The target is a TIGR02450 family Trp-rich protein from Gammaproteobacteria.

Target sequence: MSQIEPSAAGCPPNRFNPRKLRLSKWTARQPRNREKHFLVVELLEDEAGNLLAVELQAVYSGRSQCLDWRELRDGARWRMGWH

Starting nanobody, numbered sequentially along the chain: QVQLVESGGGLVQPGGSLRLSCVASGFNESGIIFSMYGWFRQAPGKEREGLSRISTGSGGTSSYSDSVKGRFTISRDNAKNTVYLQMNSLKPEDTAVYYCARNVIGRRTRKAYTYWGQGTQVTVSS

Nothing here is measured in a laboratory: the structures and the changes in binding are all computed predictions.

## Round 1: positions 34 and 55

What happens on mutating the binder's phenylalanine 34 to leucine and serine 55 to glutamate?

Result: The variant is predicted to bind far worse than the starting design, which remains the reference, the best design so far. In CDR1, Phe34 rests against the target's Leu52, Ala53, Cys66, Leu67 and Asp68, while Ser55 in CDR2 grazes target Asp68 and Glu71. The variant cannot be placed reliably, but losing the ring and adding a negative charge near two acids may both hurt.

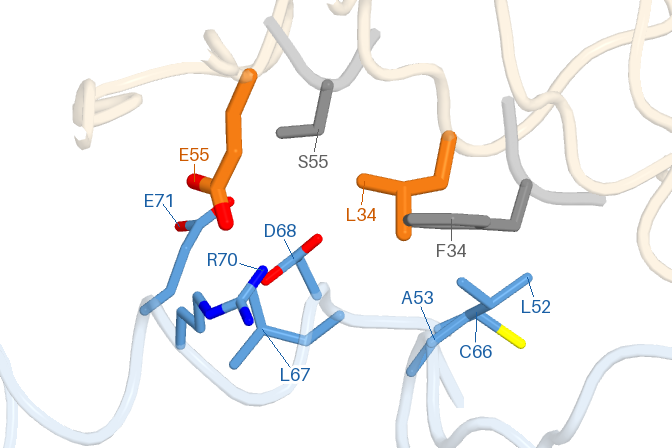
Phenylalanine 34 to leucine and serine 55 to glutamate, with old side chains gray, new ones orange and target residues, including Leu52, Asp68 and Glu71, blue. Only one of the repeated predictions is pictured each time, with dashes for its possible hydrogen bonds; some don't hold up in repeat predictions, and the text doesn't count them.

## Round 2: positions 33 and 34

How does the binder fare with isoleucine 33 to tyrosine and phenylalanine 34 to valine?

Result: It is predicted to bind far worse, and the reference stands. Ile33 normally touches target Cys66, at the edge of the patch under Phe34. Valine may cover too little of that patch, though the bound structure is uncertain and either mutation could be responsible.

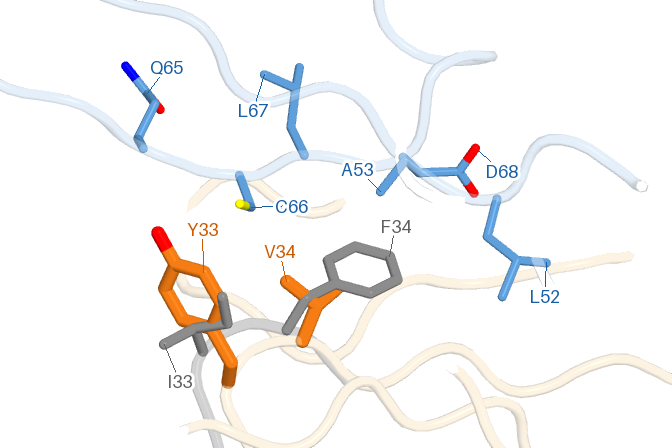
Isoleucine 33 to tyrosine and phenylalanine 34 to valine, with target Leu52, Cys66 and Leu67.

## Round 3: position 59

What does glycine 59 to valine do in CDR2?

Result: Predicted binding is about the same, so glycine stays. A backbone hydrogen bond to target Arg77 gives way to packing against that residue, apparently an even trade.

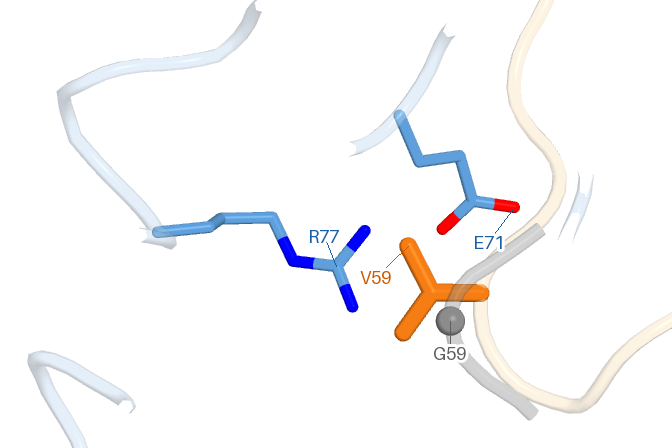
Glycine 59 to valine, with target Glu71 and Arg77.

## Round 4: position 112

And alanine 112 to asparagine, in CDR3?

Result: This is predicted to bind about as well as the reference and is not kept. Ala112 makes backbone-to-backbone hydrogen bonds with target Glu45 and Glu47 and touches Asp46. Asparagine hydrogen-bonds to Glu47 and lies against Asp46 and Leu52. Elsewhere, binder Ser55 gains contact with target Asp68 while binder Ile105 loses Leu52, and the changes seem to cancel.

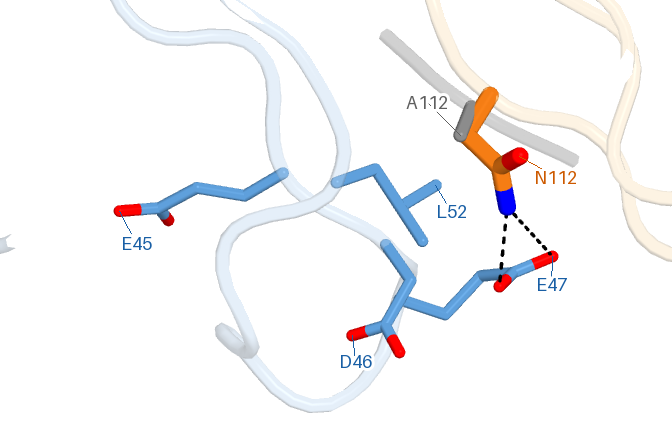
Alanine 112 to asparagine, with target Glu45, Asp46, Glu47 and Leu52.

## Round 5: positions 34 and 53

What follows from changing the binder's phenylalanine 34 to methionine and arginine 53 to methionine?

Result: The pair is predicted to bind far worse and is dropped. Arg53, in CDR2, forms a salt bridge with target Asp68, although it also lies against the like-charged Arg70. The methionines remove both that charge and the Phe34 ring, and no dependable structure shows which loss matters more.

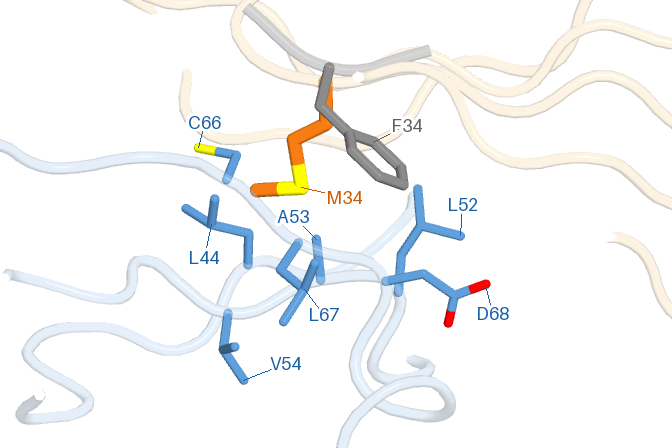
Phenylalanine 34 to methionine, overlaid on the earlier design's pose, with target Leu52, Cys66 and Asp68.

## Round 6: position 105

How does CDR3 respond to isoleucine 105 to glutamate?

Result: Predicted binding is far worse, so isoleucine stays. Ile105 sits against Leu44 and Leu52 on the target's strands. The variant's placement is uncertain, but pressing a charge against two leucines would probably cost it its surrounding water with little in return.

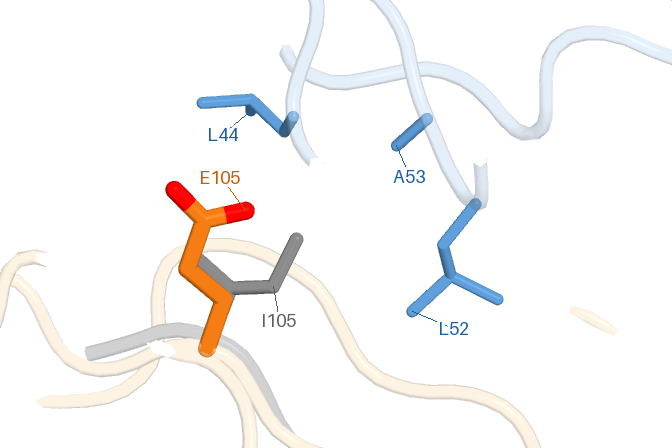
Isoleucine 105 to glutamate, overlaid on the earlier design's pose, with target Leu44, Leu52 and Ala53.

## Round 7: positions 112 and 114

What about alanine 112 to valine with threonine 114 to isoleucine, both in CDR3?

Result: Together they are predicted to bind worse, and neither is kept. Thr114 hydrogen-bonds to target Glu47 through both backbone and side chain. Isoleucine lacks the hydroxyl, and valine may disturb the backbone pairing at 112, but there is no reliable complex to confirm either idea.

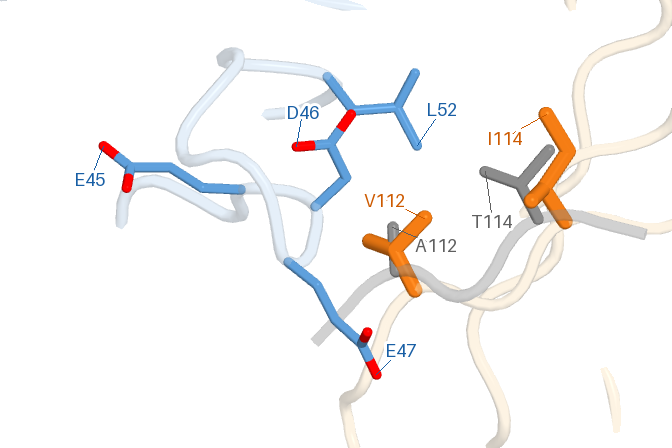
Alanine 112 to valine and threonine 114 to isoleucine, with target Glu45, Asp46 and Glu47.

## Round 8: position 112

What is the effect of the binder's alanine 112 to tyrosine?

Result: This variant is predicted to bind worse, leaving the reference unchanged. Its contacts are unresolved. Since asparagine is tolerated, the much larger ring may be too bulky where the backbone meets target Glu45 and Glu47.

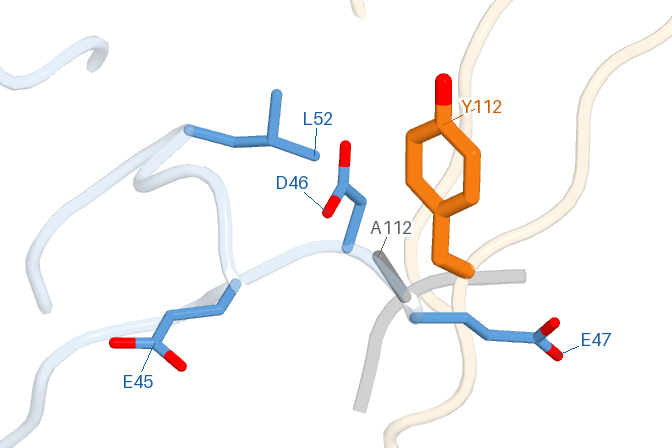
Alanine 112 to tyrosine, with target Glu45, Asp46, Glu47 and Leu52.

## Round 9: position 34

What does the binder's phenylalanine 34 to leucine do alone?

Result: Binding is predicted to be worse, and Phe34 stays. No trustworthy placement emerges, but leucine is also hydrophobic, so the patch around target Leu52 and Leu67 seems to need the ring's size or flatness. The larger loss in round 1 suggests that Glu55 adds harm of its own.

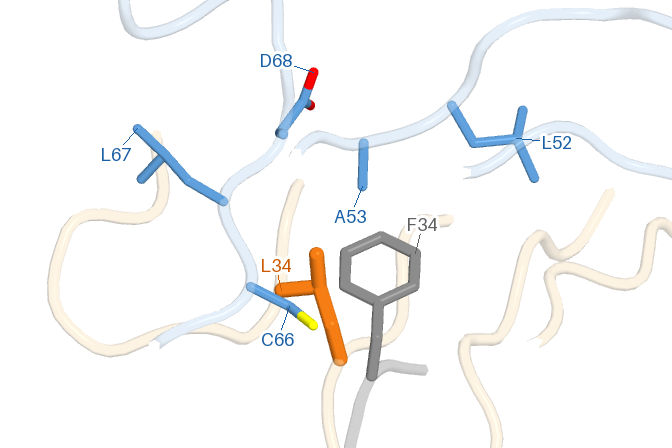
Phenylalanine 34 to leucine, with target Leu52, Ala53, Cys66, Leu67 and Asp68.

## Round 10: position 34

How does phenylalanine 34 to histidine compare?

Result: The binder is predicted to bind far worse than the reference, so histidine is set aside. The new contacts are uncertain, but a smaller, polar ring probably suits this largely nonpolar patch poorly.

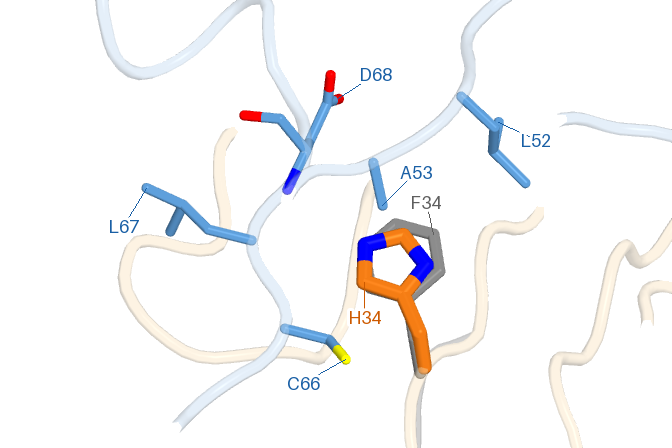
Phenylalanine 34 to histidine, overlaid on the earlier design's pose, with target Leu52, Cys66 and Leu67.

## Round 11: position 61

What comes of threonine 61 to valine in CDR2?

Result: The variant is predicted to bind better and becomes the reference. Thr61 touches Glu71 in a target helix, whereas valine lies against both Arg70 and Glu71 and adds a backbone hydrogen bond to Arg70. Binder Ser55 and Ser63 gain hydrogen bonds to target Asp68 and Arg70 respectively, while binder Ile105 loses Leu52. Replacing a hydroxyl with a methyl may help CDR2 settle against the helix.

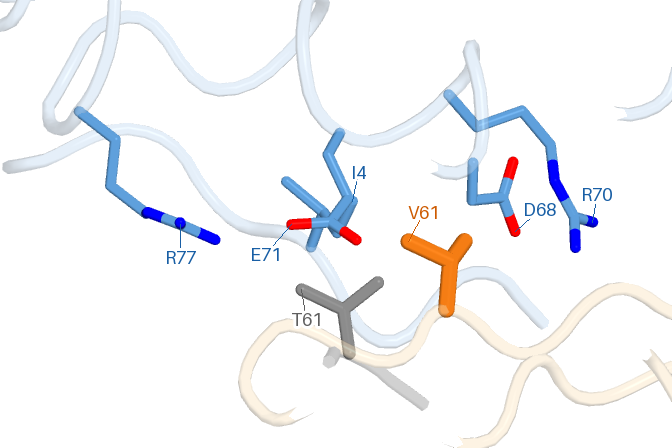
Threonine 61 to valine, with target Asp68, Arg70 and Glu71.

## Round 12: position 36

What happens with methionine 36 to glycine in CDR1?

Result: It is predicted to bind worse, and methionine stays. In the reference, Met36 only brushes target Leu52, Asp68 and Arg70. Glycine makes no lasting contact, and binder Arg53 regains a salt bridge with Asp68. These contacts do not explain the loss, though glycine might loosen the binder's own structure.

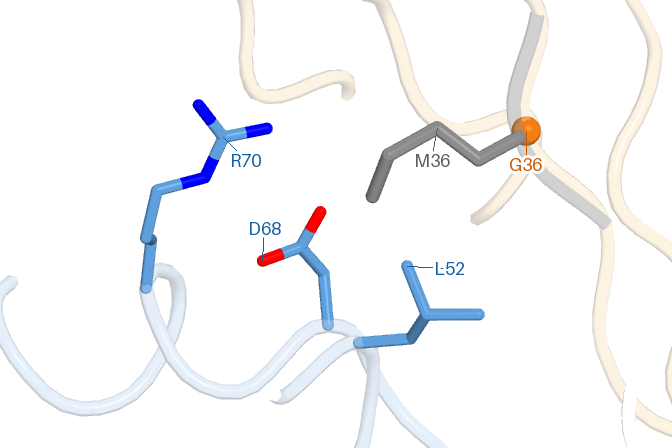
Methionine 36 to glycine, with target Leu52, Asp68 and Arg70.

## Round 13: positions 55 and 103

How does the binder take serine 55 to aspartate with asparagine 103 to serine?

Result: Far worse binding is predicted, and both are discarded. Ser55 now hydrogen-bonds to target Asp68, and Asn103 in CDR3 touches target Leu52. Aspartate would set one acid against another, echoing round 1, but the structure is uncertain and Ser103 may share the blame.

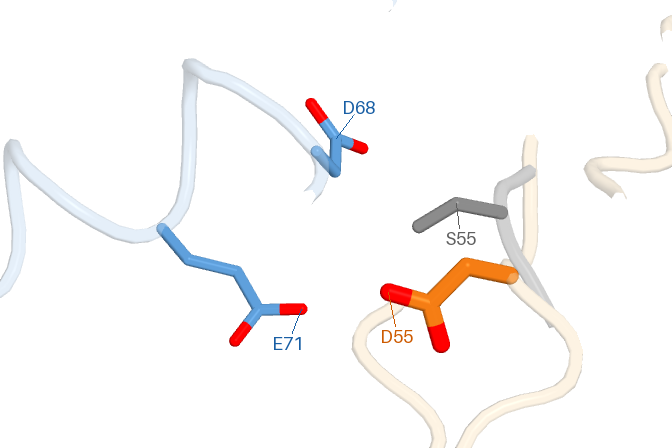
Serine 55 to aspartate, with target Asp68 and Glu71.

## Round 14: positions 59 and 103

What about the binder's glycine 59 to asparagine with asparagine 103 to threonine?

Result: This pair is predicted to bind better, and both join Val61 in the reference. Gly59 by now only skims target Glu71 and Arg77, whereas asparagine rests against Arg77 and hydrogen-bonds to it. Thr103 trades packing against target Leu52 for faint contact with Glu47 and Leu52. The Arg77 contact is a plausible cause, but neither mutation is tested alone.

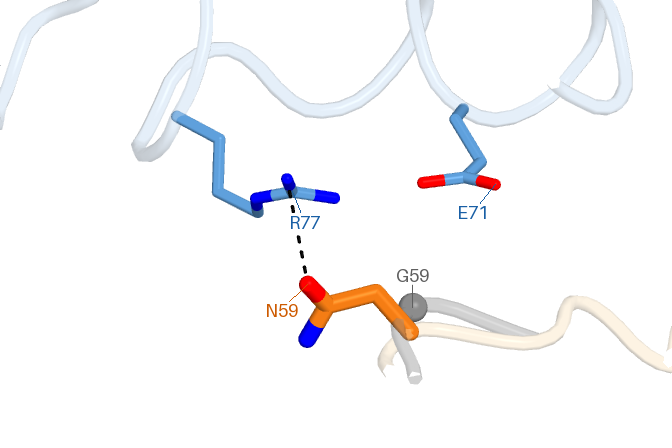
Glycine 59 to asparagine, with target Glu71 and Arg77.

## Round 15: position 58

What does serine 58 to glutamate do in CDR2?

Result: The design is predicted to bind better and takes over as the reference. Ser58 has no stable target contact, while the longer, negative glutamate reaches Arg32 in a target loop. That new salt bridge probably accounts for the gain.

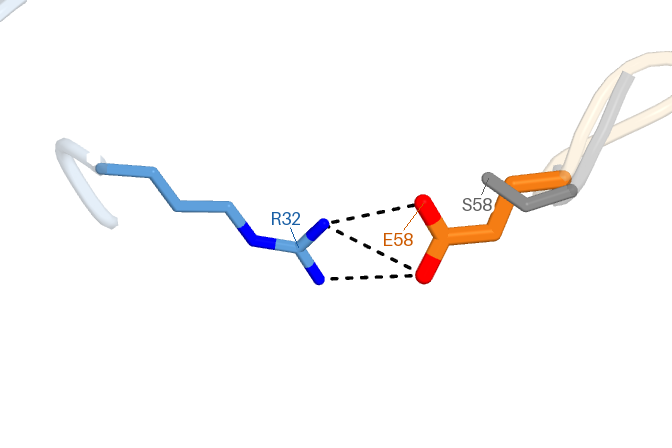
Serine 58 to glutamate, with target Arg32.

## Round 16: positions 59 and 110

What follows from the binder's asparagine 59 to aspartate and arginine 110 to histidine?

Result: The variant is predicted to bind far worse, so the reference holds. Asp59 stays against target Arg77 and adds a salt bridge to it. In CDR3, however, the salt bridge from Arg110 to target Glu55 disappears, and histidine hardly reaches Leu44 or Glu55. Binder Ser55 and Val61 also lose their contacts with target Asp68. These losses seem to outweigh the gain, though the two mutations' effects cannot be separated.

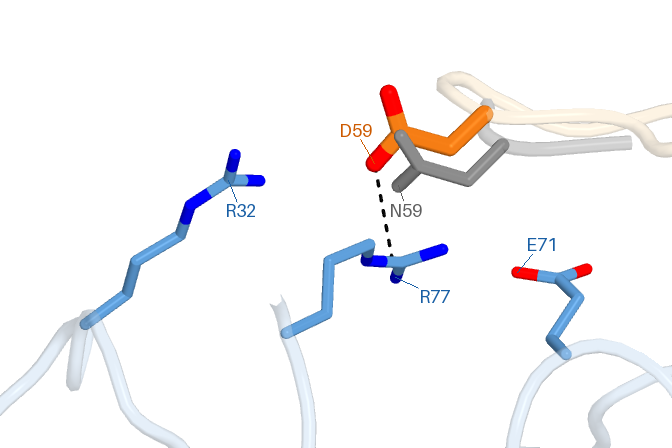
Asparagine 59 to aspartate, with target Arg32, Glu71 and Arg77.

## The overall best

The round 15 design, carrying Glu58, Asn59, Val61 and Thr103, is predicted to bind far better than the start, with a confidently modelled interface.

Its sequence: QVQLVESGGGLVQPGGSLRLSCVASGFNESGIIFSMYGWFRQAPGKEREGLSRISTGENGVSSYSDSVKGRFTISRDNAKNTVYLQMNSLKPEDTAVYYCARTVIGRRTRKAYTYWGQGTQVTVSS

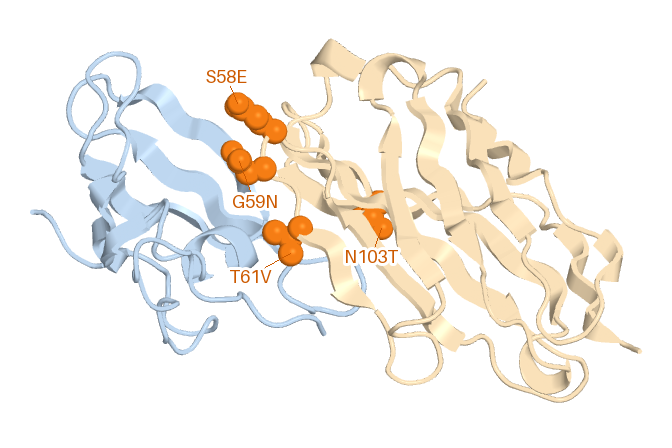
The final complex, with the target pale blue, the binder pale orange and side chains that differ from the start as orange spheres.

## What does this target want from a binder?

The predictions favor hydrophobic cover for the target's strands: phenylalanine at binder position 34, over Leu52, Ala53 and Leu67, and isoleucine at 105, against Leu44. They also prefer valine to threonine at 61, beside the target helix, and methionine to glycine at 36.

Around these, they favor matched polar partners: binder Glu58 with target Arg32, Arg110 with target Glu55, and the hydroxyls of Ser55 and Thr114 with target Asp68 and Glu47. Of those four, only Glu58 is tested alone. Binder Asn59 and Thr103 are favored as a pair, and position 112 accepts alanine or asparagine.

The predictions argue against a smaller or more polar side chain at binder position 34, an acid at 105, a bulky ring at 112 and, probably, an acid at 55. A negative charge appears most useful where it meets a target arginine without costing existing contacts.